Q: The target is the ParB/Sulfiredoxin domain-containing protein from Acaryochloris, with this sequence: MSIHRYDLQLTENLSISKIKIDQEIQVLSKSNDAVISEFAEAMRKGADFPPITVFYDGSEYWLADGFSRIKAKEANGDSYILAEVEFGSRHEAKLYAVVTNTNQKSN
The starting binder is an antibody Fv, heavy-chain then light-chain variable domain, each numbered sequentially: VH: QVQLQQSGGGSVKPGGSLKLSCSASGFTFDPFINSWVRQTPEKRLEWVASMLNNGNTYYPDTVKGRFTISRDTVKNIVYLQMSSLRSEDTAMYYCVRRLPSQYYWGQGTTVTVSS VL: DVLLTQTPLSLPVSLGEQASISCRSSQSLLHPGFINYLEWYLQKPGQSPKLLIYKASNRASGVPDRFSGSGSGTDFTLKISRVEAEDLGIYYCFQNGYTPLTFGGGTKLEIK

Computed backbone of the complex, before any changes:
Amino acid sequence: MSIHRYDLQLTENLSISKIKIDQEIQVLSKSNDAVISEFAEAMRKGADFPPITVFYDGSEYWLADGFSRIKAKEANGDSYILAEVEFGSRHEAKLYAVVTNTNQKSN
Amino acid sequence: QVQLQQSGGGSVKPGGSLKLSCSASGFTFDPFINSWVRQTPEKRLEWVASMLNNGNTYYPDTVKGRFTISRDTVKNIVYLQMSSLRSEDTAMYYCVRRLPSQYYWGQGTTVTVSS
Amino acid sequence: DVLLTQTPLSLPVSLGEQASISCRSSQSLLHPGFINYLEWYLQKPGQSPKLLIYKASNRASGVPDRFSGSGSGTDFTLKISRVEAEDLGIYYCFQNGYTPLTFGGGTKLEIK
């Protein structure tokens, strides 16, 4: 039995130009160039990547997860990326990004 | 300014059908979730349907196959088609629309299923 | 299915007194990003339910700061620091992290 953790999850093929990054987490958007190149090549070869995570506050989409994936899409010249959309603020997106990045490092 | 106006309730015998309507005004085309929630005479709240902005629908097993959520995006109306109604479906039915900043609830419409 | 158990079922209070309502989930509602998909609603007599708290601890727009939500995982609490007459009604917790979406059985807040 396959049960998704976020059963009622909004998903959109979202224009990359609509996705903003909070300036306090810009350092997390500094990506490993080797990882970006590897992801970009895999995407060109048809690999499926999980959706990125963004928070929509009613005006803007704030990036919360998927920093390397979005850069890989940009490197391939793509204008759109599959995103899971959470309702929430810029601040919530920042907290999500910090917490998920910290948890990965703390494993 | 944002309003949800409900209609279409009433009394019906077991096995019957009803279609509930929820007209929305003052809403934009931002991402949103439409839902139906019912309240039994015992005051229990039960989720019965959701439709995501992309058109995907979700139902609990208790109503799956009997209830259908649908929408008319031009008229900004959300519907709940109910069929094969049972006495346990007797409740006050609320439409709910979730936006990024707020939830809106209709006033409710009563559905009574009895012999 | 996720079962939400509220305690107490009935909570008599005096005006100005603090009130505390518990919601226990049969499954953890903690999701990635440390998000708890738990909400609190108040239904006043003759009205539709109104959202008070979302994601366990965030007050909805227009909700007075005497309402606070806390907890994580399986144990959640709604507190009202100084109960007012307008706070009377039935309080429900609600989870939206798993389908079917489910409500607690309710807690009736009433005057002693």
């Amino acid at each position: 039995m396959s049960i998704h953790r976020y059963d009622l999850q909004l998903t959109e093929n979202l224009s990359i130009s609509k996705i903003k990054i909070d300036q306090e987490i810009q350092v997390l958007s500094k990506s490993n160039d080797a990882v970006i190149s590897e992801f970009a090549e895999a995407m060109r070869k048809g690999a499926d990547f999980p959706p990125i995570t963004v928070f929509y506050d009613g005006s803007e989409y704030w990036l919360a997860d998927g920093f390397s994936r979005i850069k890989a899409k940009e490197a391939n010249g793509d204008s759109y990326i599959l995103a899971e959309v959470e309702f929430g603020s810029r601040h919530e997106a920042k907290l999500y990004a910090v917490v998920t990045n910290t948890n990965q490092k703390s494993n | 300014q944002v309003q949800l106006q409900q209609s279409g309730g009433g009394s019906v015998k077991p096995g019957g059908s009803l279609k509930l309507s929820c007209s929305a005004s003052g809403f934009t085309f931002d991402p949103f979730i439409n839902s139906w929630v019912r309240q039994t005479p015992e005051k229990r709240l039960e989720w019965v349907a959701s439709m995501l902005n992309n058109g995907n629908t979700y139902y609990p097993d208790t109503v799956k196959g009997r209830f259908t959520i649908s929408r008319d995006t031009v008229k900004n109306i959300v519907y709940l088609q109910m069929s094969s109604l049972r006495s346990e479906d007797t409740a006050m039915y609320y439409c709910v629309r979730r936006l990024p900043s707020q939830y809106y609830w209709g006033q409710g419409t009563t559905v009574t299923v009895s012999s | 299915d996720v079962l939400l158990t509220q305690t107490p079922l009935s909570l008599p209070v005096s005006l100005g007194e603090q009130a505390s309502i518990s919601c226990r989930s049969s499954q953890s509602l903690l999701h990635p990003g440390f998000i708890n998909y738990l909400e609190w609603y108040l239904q006043k007599p003759g009205q539709s339910p109104k959202l008070l708290i979302y994601k366990a601890s965030n007050r909805a727009s227009g909700v007075p700061d005497r309402f606070s939500g806390s907890g994580s995982g399986t144990d959640f609490t709604l507190k009202i620091s100084r109960v007012e007459a307008e706070d009377l009604g039935i309080y429900y917790c609600f989870q939206n992290g798993y389908t079917p979406l489910t409500f607690g059985g309710g807690t009736k807040l009433e005057i002693k």
Every structure and outcome discussed here is a computer model's reading of the interface, not a laboratory measurement.

Q: The first candidate carries heavy-chain P31I + N53S + L99V and light-chain I35L. In the starting design, heavy-chain P31 (CDR-H1) packs on the target's Y56 and F87, and light-chain I35 (CDR-L1) packs on the target's Y96. Heavy-chain N53 (CDR-H2) and L99 (CDR-H3) only graze the target's L10 and F87. What is the expected binding outcome?

A: Probably improved binding, so all four mutations carry forward as the current lead. Heavy-chain I31 now reaches the target's L10, Y56, Y61, V85 and F87, and light-chain L35 packs on F55, E86 and Y96. S53 and V99 stay marginal. A likely reason is that isoleucine offers this mostly nonpolar patch more greasy surface than proline, though no mutation is tested alone.

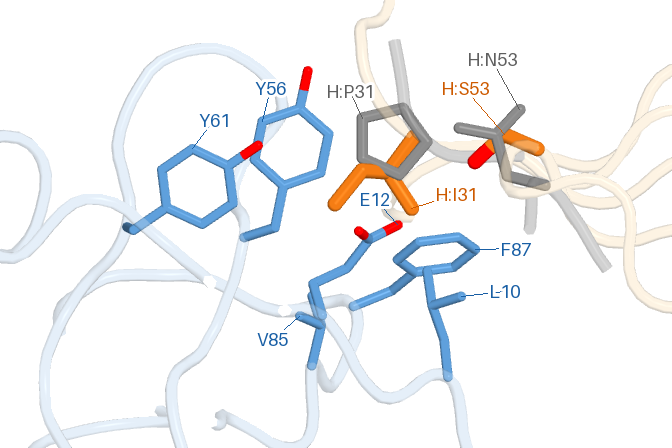
Heavy-chain P31I and N53S near the target's L10, E12, Y56, Y61, V85 and F87, with the old side chains gray, the new ones orange and the target's residues blue. Here and below, any dashes link polar atoms that lie close in one sampled model; the description keeps to bonds found in a majority of the models.

Q: Next come heavy-chain R98H and light-chain H31K + G33P + G97Y. Heavy-chain R98 (CDR-H3) packs on the target's F87. Light-chain H31 (CDR-L1) hydrogen-bonds to the backbone of H4, while G33 (CDR-L1) and G97 (CDR-L3) make only faint contacts. Is this variant predicted to improve on the current lead?

A: Yes, an improvement, and all four mutations join the current lead. Light-chain K31 forms salt bridges with the target's E84 and E86, Y97 hydrogen-bonds to H4 and packs on H4 and Y6, and P33 packs on Y96 and V99. Heavy-chain H98 stays on F87. Lysine's positive charge beside two glutamates probably helps, but the gain belongs to the set.

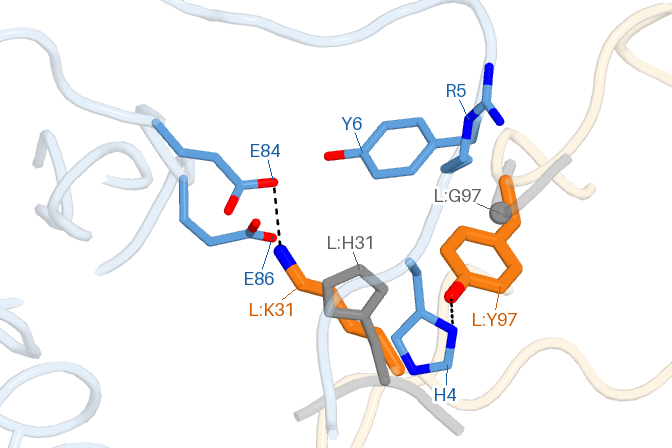
Light-chain H31K and G97Y near the target's H4, R5, Y6, E84 and E86.

Q: The third candidate has heavy-chain F29A + N54L + Y58E and light-chain T99V. Heavy-chain F29 (CDR-H1) packs on the target's G58, and N54 (CDR-H2) skims T11 and E12. Heavy-chain Y58 (CDR-H2) packs on D7 and L8 and hydrogen-bonds to D7's backbone. Light-chain T99 (CDR-L3) hydrogen-bonds to D7. Does it bring about stronger predicted binding than the current lead?

A: No, binding is predicted to weaken, and the current lead stands. Heavy-chain E58 has no steady contact, A29 and L54 only skim the target, and light-chain V99 loses D7. One likely cost is at heavy-chain 58, where an acidic side chain replaces an aromatic one close to the target's own acidic D7.

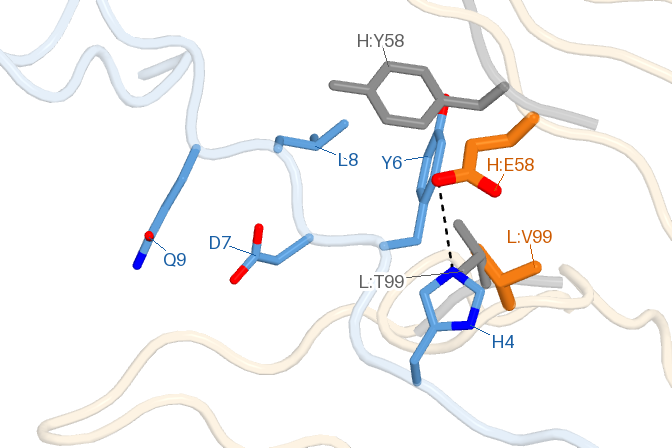
Light-chain T99V and heavy-chain Y58E near the target's H4, Y6, D7, L8 and Q9.

Q: Now heavy-chain S53A + N54D with light-chain F34Y + Y97F. Heavy-chain S53 and N54 barely meet the target around E12. Light-chain F34 (CDR-L1) packs on L95 and Y96, and Y97 packs on H4 and Y6 with a hydrogen bond to H4. Claim: this variant and the current lead bind the target about equally. True or false?

A: False; the variant is predicted to bind worse, so nothing carries forward. Yet light-chain Y34 gains hydrogen bonds to the backbone of E92 and Y96, and heavy-chain A53 packs on L10. Light-chain F97 keeps Y6 but loses H4, and heavy-chain I33 loses L10. The contacts point both ways and don't settle the cause.

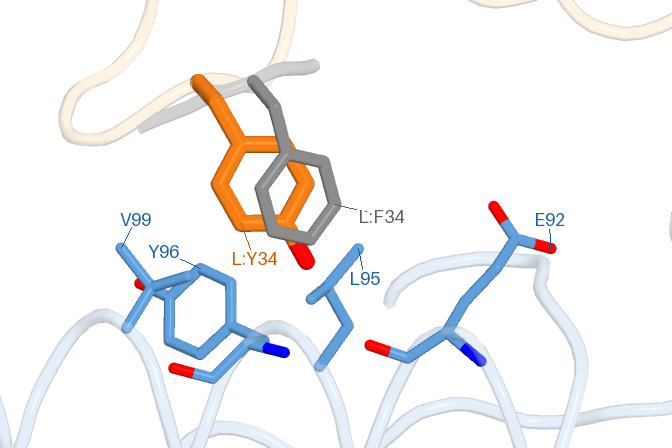
Light-chain F34Y near the target's E92, L95, Y96 and V99.

Q: The fifth candidate is heavy-chain D30S + S50Q with light-chain P32T + K55Y. Heavy-chain D30 (CDR-H1) hydrogen-bonds to the target's Y56 through its backbone and to Y61 through its side chain. Light-chain K55 (CDR-L2) forms a salt bridge with E92 and hydrogen-bonds to F87's backbone. Heavy-chain S50 (CDR-H2) and light-chain P32 (CDR-L1) touch lightly. Would the complex be more or less stable?

A: Much less stable, by prediction, and the current lead is kept. The model can't settle on how this variant sits, so there are no new contacts to interpret. Losing K55's positive charge beside E92 may contribute, but the four mutations can't be separated.

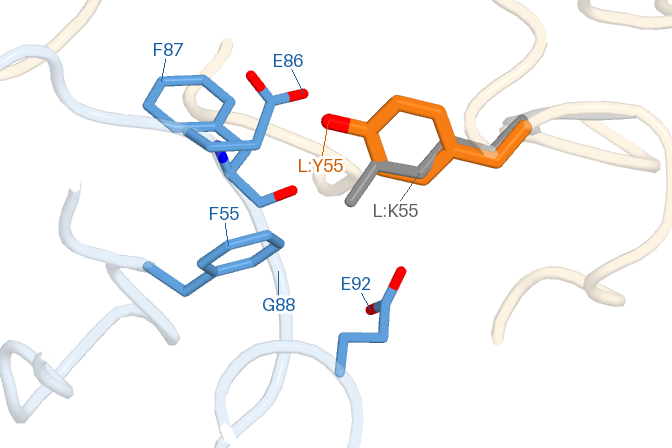
Light-chain K55Y near the target's F55, E86, F87, G88 and E92, with the variant laid onto the earlier design's pose.

Q: Next is a heavy-chain pair, F29I + L52Y. F29 packs on the target's G58, and L52 (CDR-H2) packs on L10. Do these mutations push the predicted affinity up or down?

A: Down, so the current lead is unchanged. Y52 actually gains contact, packing on L8 and L10 and hydrogen-bonding to L8's backbone, while I29 packs on Y56 and G58. Elsewhere, heavy-chain D30 loses its hydrogen bond to Y61 and I33 loses L10. Those losses may outweigh the local gains, but the contacts don't prove it.

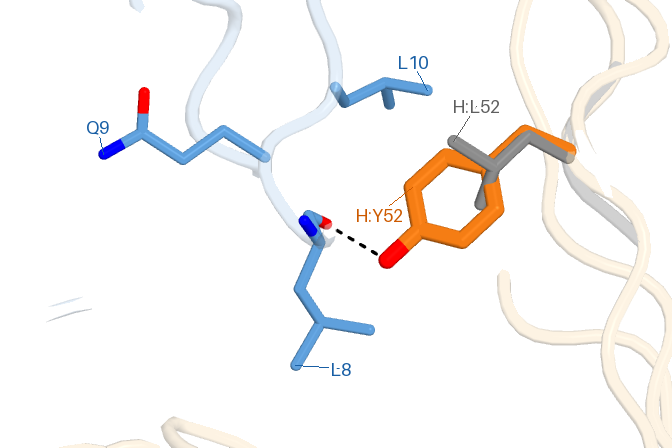
Heavy-chain L52Y near the target's L8, Q9 and L10.

Q: The seventh candidate is light-chain K55N + Y97P. K55 has its salt bridge with the target's E92 and its hydrogen bond to F87's backbone; Y97 packs on H4 and Y6 and hydrogen-bonds to H4. What is the expected binding outcome?

A: Probably unchanged binding, and the current lead stays in place. N55 barely reaches E92. P97 trades its old partners for L8, with a backbone-to-backbone hydrogen bond and packing, and light-chain T99 also gains contact with L8. Gains around L8 may offset the lost charge pairing.

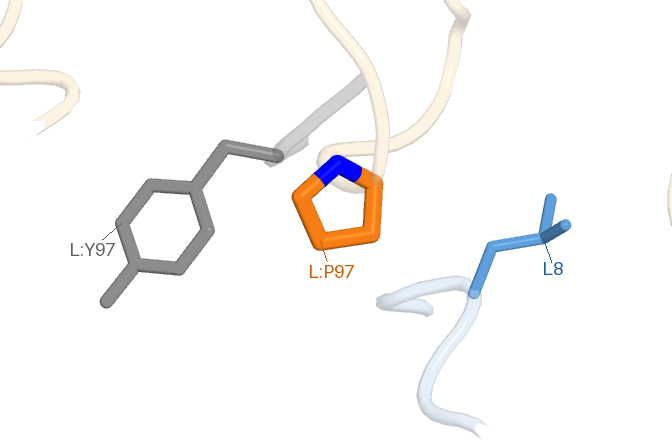
Light-chain Y97P near the target's L8, with the old binder laid onto the new pose.

Q: Now heavy-chain Y58F with light-chain Y37E + Y97G + T99V. Heavy-chain Y58 contacts D7 and L8, light-chain Y37 (CDR-L1) packs on and hydrogen-bonds to E86, Y97 holds H4 and Y6, and T99 holds D7. Is this variant predicted to be better than the current lead?

A: No, roughly equal, so the current lead remains. Heavy-chain F58 still packs on L8, which suggests that the ring matters more there than the hydroxyl. Light-chain V99 stays on D7 and L8, with a hydrogen bond from its backbone to D7. G97 contributes little, and E37 puts a negative charge near the target's E86, a drawback that something else in the set may offset.

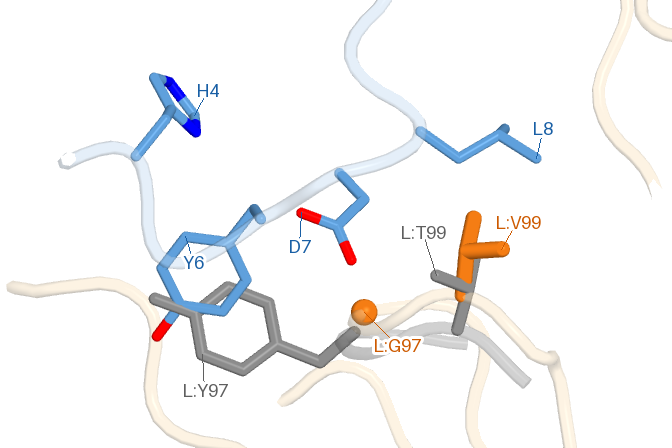
Light-chain T99V and Y97G near the target's H4, Y6, D7 and L8.

Q: The ninth candidate has heavy-chain F32W + N54R + P100Y and light-chain L30F. Heavy-chain P100 (CDR-H3) packs on the target's Y56, D57, G58 and F87. Heavy-chain F32 (CDR-H1) grazes F87, N54 skims T11 and E12, and light-chain L30 (CDR-L1) has no steady contact. Does it bring about stronger predicted binding?

A: No, binding is predicted to weaken, and the current lead holds. Heavy-chain R54 does gain a salt bridge with E12 and a hydrogen bond to T11's backbone. But Y100 shifts to D57, F87, G88 and S89, giving up Y56 and G58. The larger side chain may fit that site less well than proline. W32 and light-chain F30 add little.

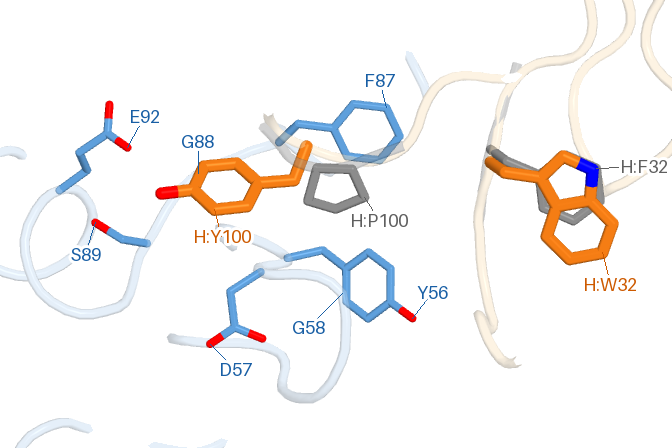
Heavy-chain P100Y and F32W near the target's Y56, D57, G58, F87, G88, S89 and E92.

Q: Next, heavy-chain I33W with light-chain T99K. Heavy-chain I33 (CDR-H1) packs on the target's L10, and light-chain T99 packs on and hydrogen-bonds to D7. Claim: this variant and the current lead bind about equally. True or false?

A: False; the variant is predicted to bind worse, and the current lead stays. Light-chain K99 forms a salt bridge with D7, as opposite charges should. Heavy-chain W33, however, only brushes R5, L8 and F87, and H98 loses F87. Tryptophan's bulk may disturb this part of the interface, though the pair isn't separated.

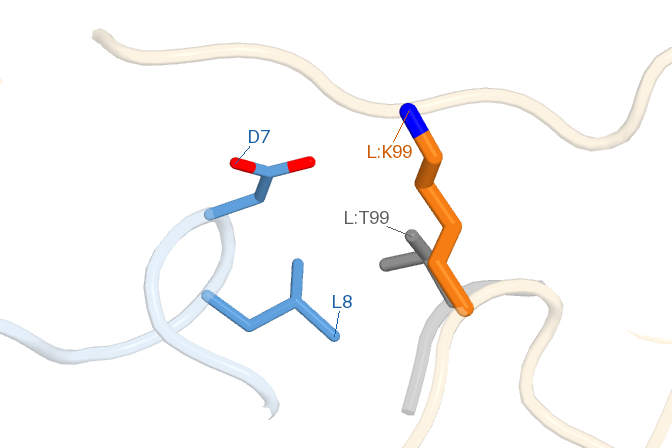
Light-chain T99K near the target's D7 and L8.

Q: The eleventh candidate is heavy-chain F32L + P100V. F32 grazes the target's F87, and P100 covers Y56, D57, G58 and F87. Would the complex be more or less stable?

A: Much less stable, by prediction, so neither mutation is kept. V100 packs on D57, F87 and G88 but loses Y56 and G58, while L32 still only grazes F87. Heavy-chain V99 picks up Y56, and I33 exchanges L10 for F87. The reduced cover from position 100 is a plausible cause, not an isolated one.

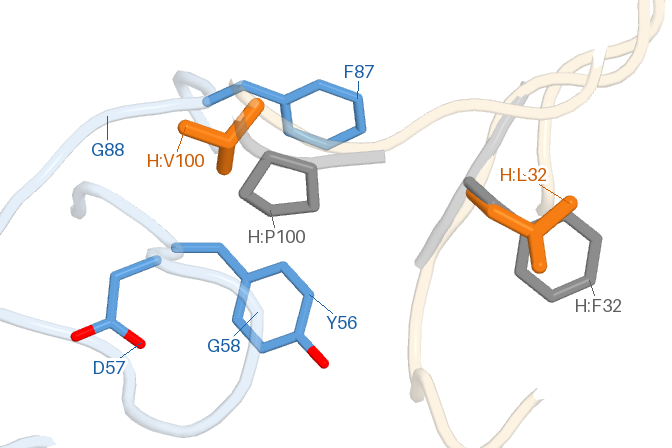
Heavy-chain P100V and F32L near the target's Y56, D57, G58, F87 and G88.

Q: Now heavy-chain I31Q + V99L + P100R with light-chain K55Y. Heavy-chain I31 packs on the target's L10, E12, Y56, Y61, V85 and F87; V99 barely meets F87; P100 covers Y56 through G58 and F87. Light-chain K55 pairs with E92. Is the predicted affinity pushed up or down?

A: Down, and by a large margin; the current lead is retained. Heavy-chain Q31 and R100 keep only faint contacts, and L99 merely grazes Y56. Heavy-chain D30 also loses Y56 and Y61. Light-chain Y55 does pack on E86 and F87. Putting polar and charged side chains where nonpolar ones covered the surface is the likely problem.

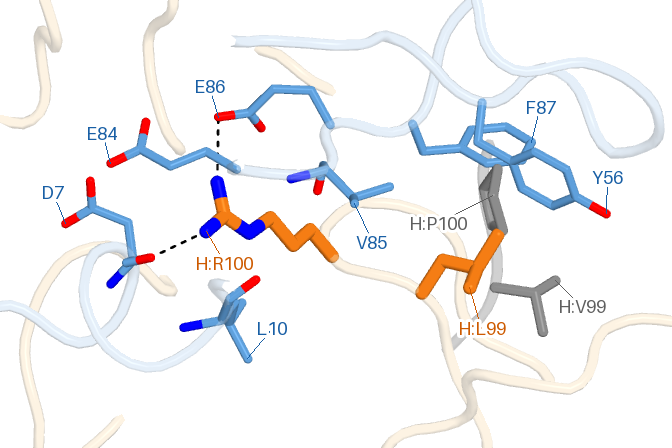
Heavy-chain P100R and V99L near the target's D7, L10, Y56, E84, V85, E86 and F87, with the old binder laid onto the new pose.

Q: The thirteenth candidate combines heavy-chain F29I + F32E with light-chain K55R + Y97R. Heavy-chain F29 packs on the target's G58 and F32 grazes F87. Light-chain K55 contacts E92 and F87's backbone, and Y97 contacts H4 and Y6. What is the expected binding outcome?

A: Probably diminished binding, so the current lead is unchanged. Light-chain R55 keeps both of K55's interactions, as its matching charge would suggest. R97 packs on Y6 and forms a backbone-to-backbone hydrogen bond with D7. Heavy-chain I29 packs on Y56 and G58, and E32 still grazes F87. The whole pose shifts and heavy-chain H98 loses F87, so no single cause stands out.

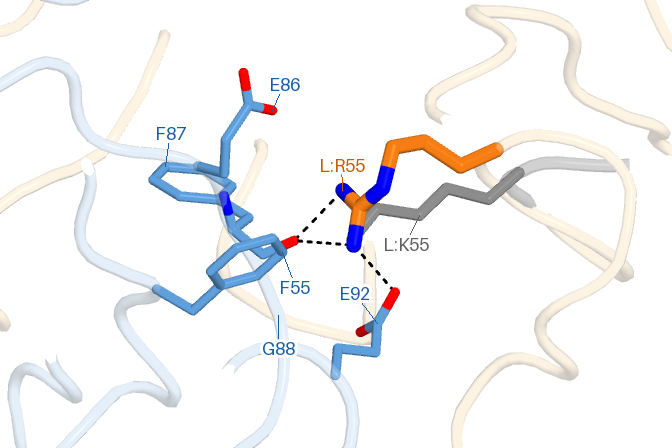
Light-chain K55R near the target's F55, E86, F87, G88 and E92.

Q: Next, heavy-chain P100L with light-chain F34K. P100 packs on the target's Y56, D57, G58 and F87, and F34 packs on L95 and Y96. Is this variant predicted to improve on the current lead?

A: No, a large step backward, and the current lead stays. Heavy-chain L100 keeps Y56, D57 and G58 but loses F87, and D30 loses Y56 and Y61. Light-chain K34 only skims L95, Y96 and V99. A charged lysine is probably a poor replacement for phenylalanine against that largely nonpolar helix face, though both mutations may contribute.

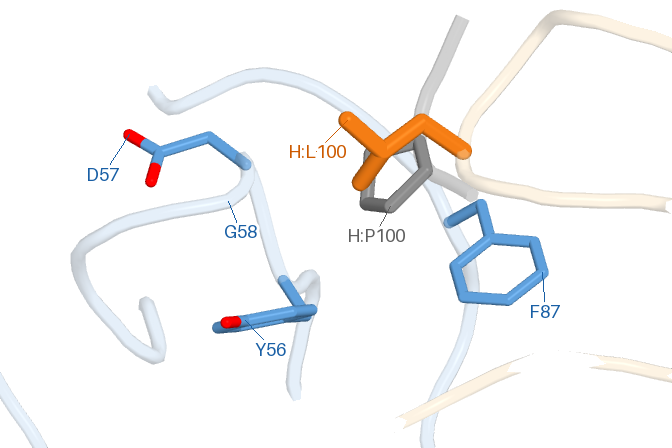
Heavy-chain P100L near the target's Y56, D57, G58 and F87.

Q: The last candidate is heavy-chain N34D + S53N. N34 (CDR-H1) has no steady contact with the target, and S53 barely touches E12. Does it bring about stronger predicted binding than the current lead?

A: Yes, stronger binding is predicted, and both mutations carry forward. D34 still makes no steady contact, and N53, the residue found there in the starting design, only grazes L10 and E12. Elsewhere, heavy-chain L52 and light-chain T99 now pack on L8, and T99's backbone hydrogen-bonds to D7. The direct contacts of the two mutations don't explain the gain.

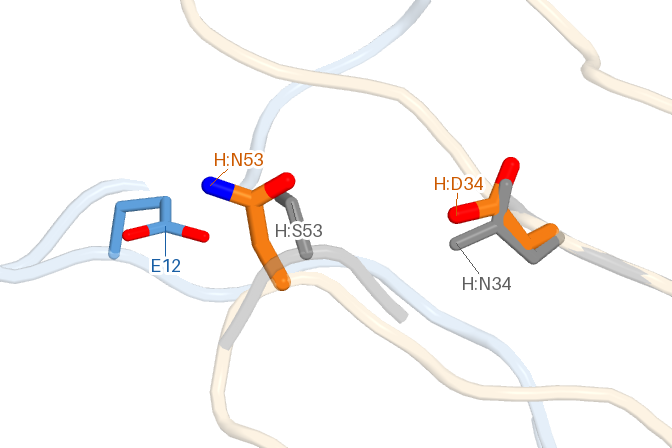
Heavy-chain S53N and N34D near the target's E12.

Q: Which design is the overall best?

A: That last one, predicted to bind far better than the starting design. Relative to the start, it carries heavy-chain P31I, N34D, R98H and L99V, and light-chain H31K, G33P, I35L and G97Y.
Its sequence: VH: QVQLQQSGGGSVKPGGSLKLSCSASGFTFDIFIDSWVRQTPEKRLEWVASMLNNGNTYYPDTVKGRFTISRDTVKNIVYLQMSSLRSEDTAMYYCVRHVPSQYYWGQGTTVTVSS VL: DVLLTQTPLSLPVSLGEQASISCRSSQSLLKPPFLNYLEWYLQKPGQSPKLLIYKASNRASGVPDRFSGSGSGTDFTLKISRVEAEDLGIYYCFQNYYTPLTFGGGTKLEIK

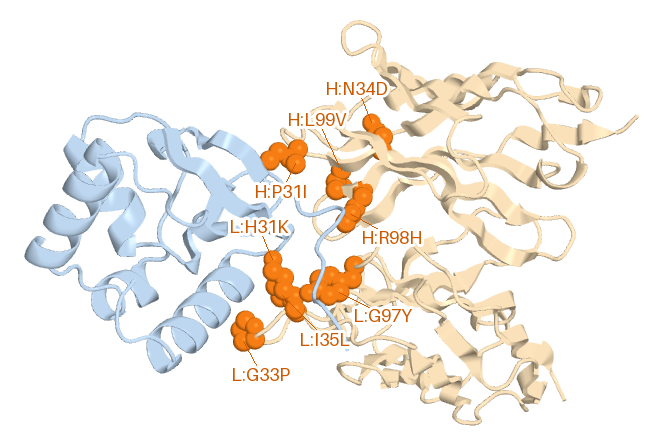
The whole final complex, with the target pale blue, the binder pale orange and the side chains that differ from the start shown as orange spheres.

Q: What does this target want from a binder?

A: The predictions favor a nonpolar core with polar contacts around it. In the heavy chain, I31 covers the target's L10, Y56, Y61, V85 and F87, and glutamine there appears only in a much weaker set. P100 covers Y56 to G58 and F87; tyrosine, valine, leucine and arginine each lose part of that cover, always in weaker candidates, so proline looks worth keeping. Position 58 favors an aromatic ring against L8: phenylalanine is tolerated in one set, while glutamate appears in a weaker one.

In the light chain, F34 suits L95 and Y96, and lysine there looks unpromising. K31 supplies positive charge for the target's acidic E86, and K55 does the same for E92. K55 isn't strictly required, since asparagine is tolerated in one combination, but tyrosine appears in two much weaker ones. Positions 97 and 99 are more forgiving: glycine or proline at 97, and valine at 99, each occur in a candidate predicted to match the lead of its time.

The predictions advise against polar or charged replacements in the nonpolar core, and against trading away P100's broad cover for one new salt bridge or hydrogen bond. Most mutations were tested in groups, so these are leanings rather than rules.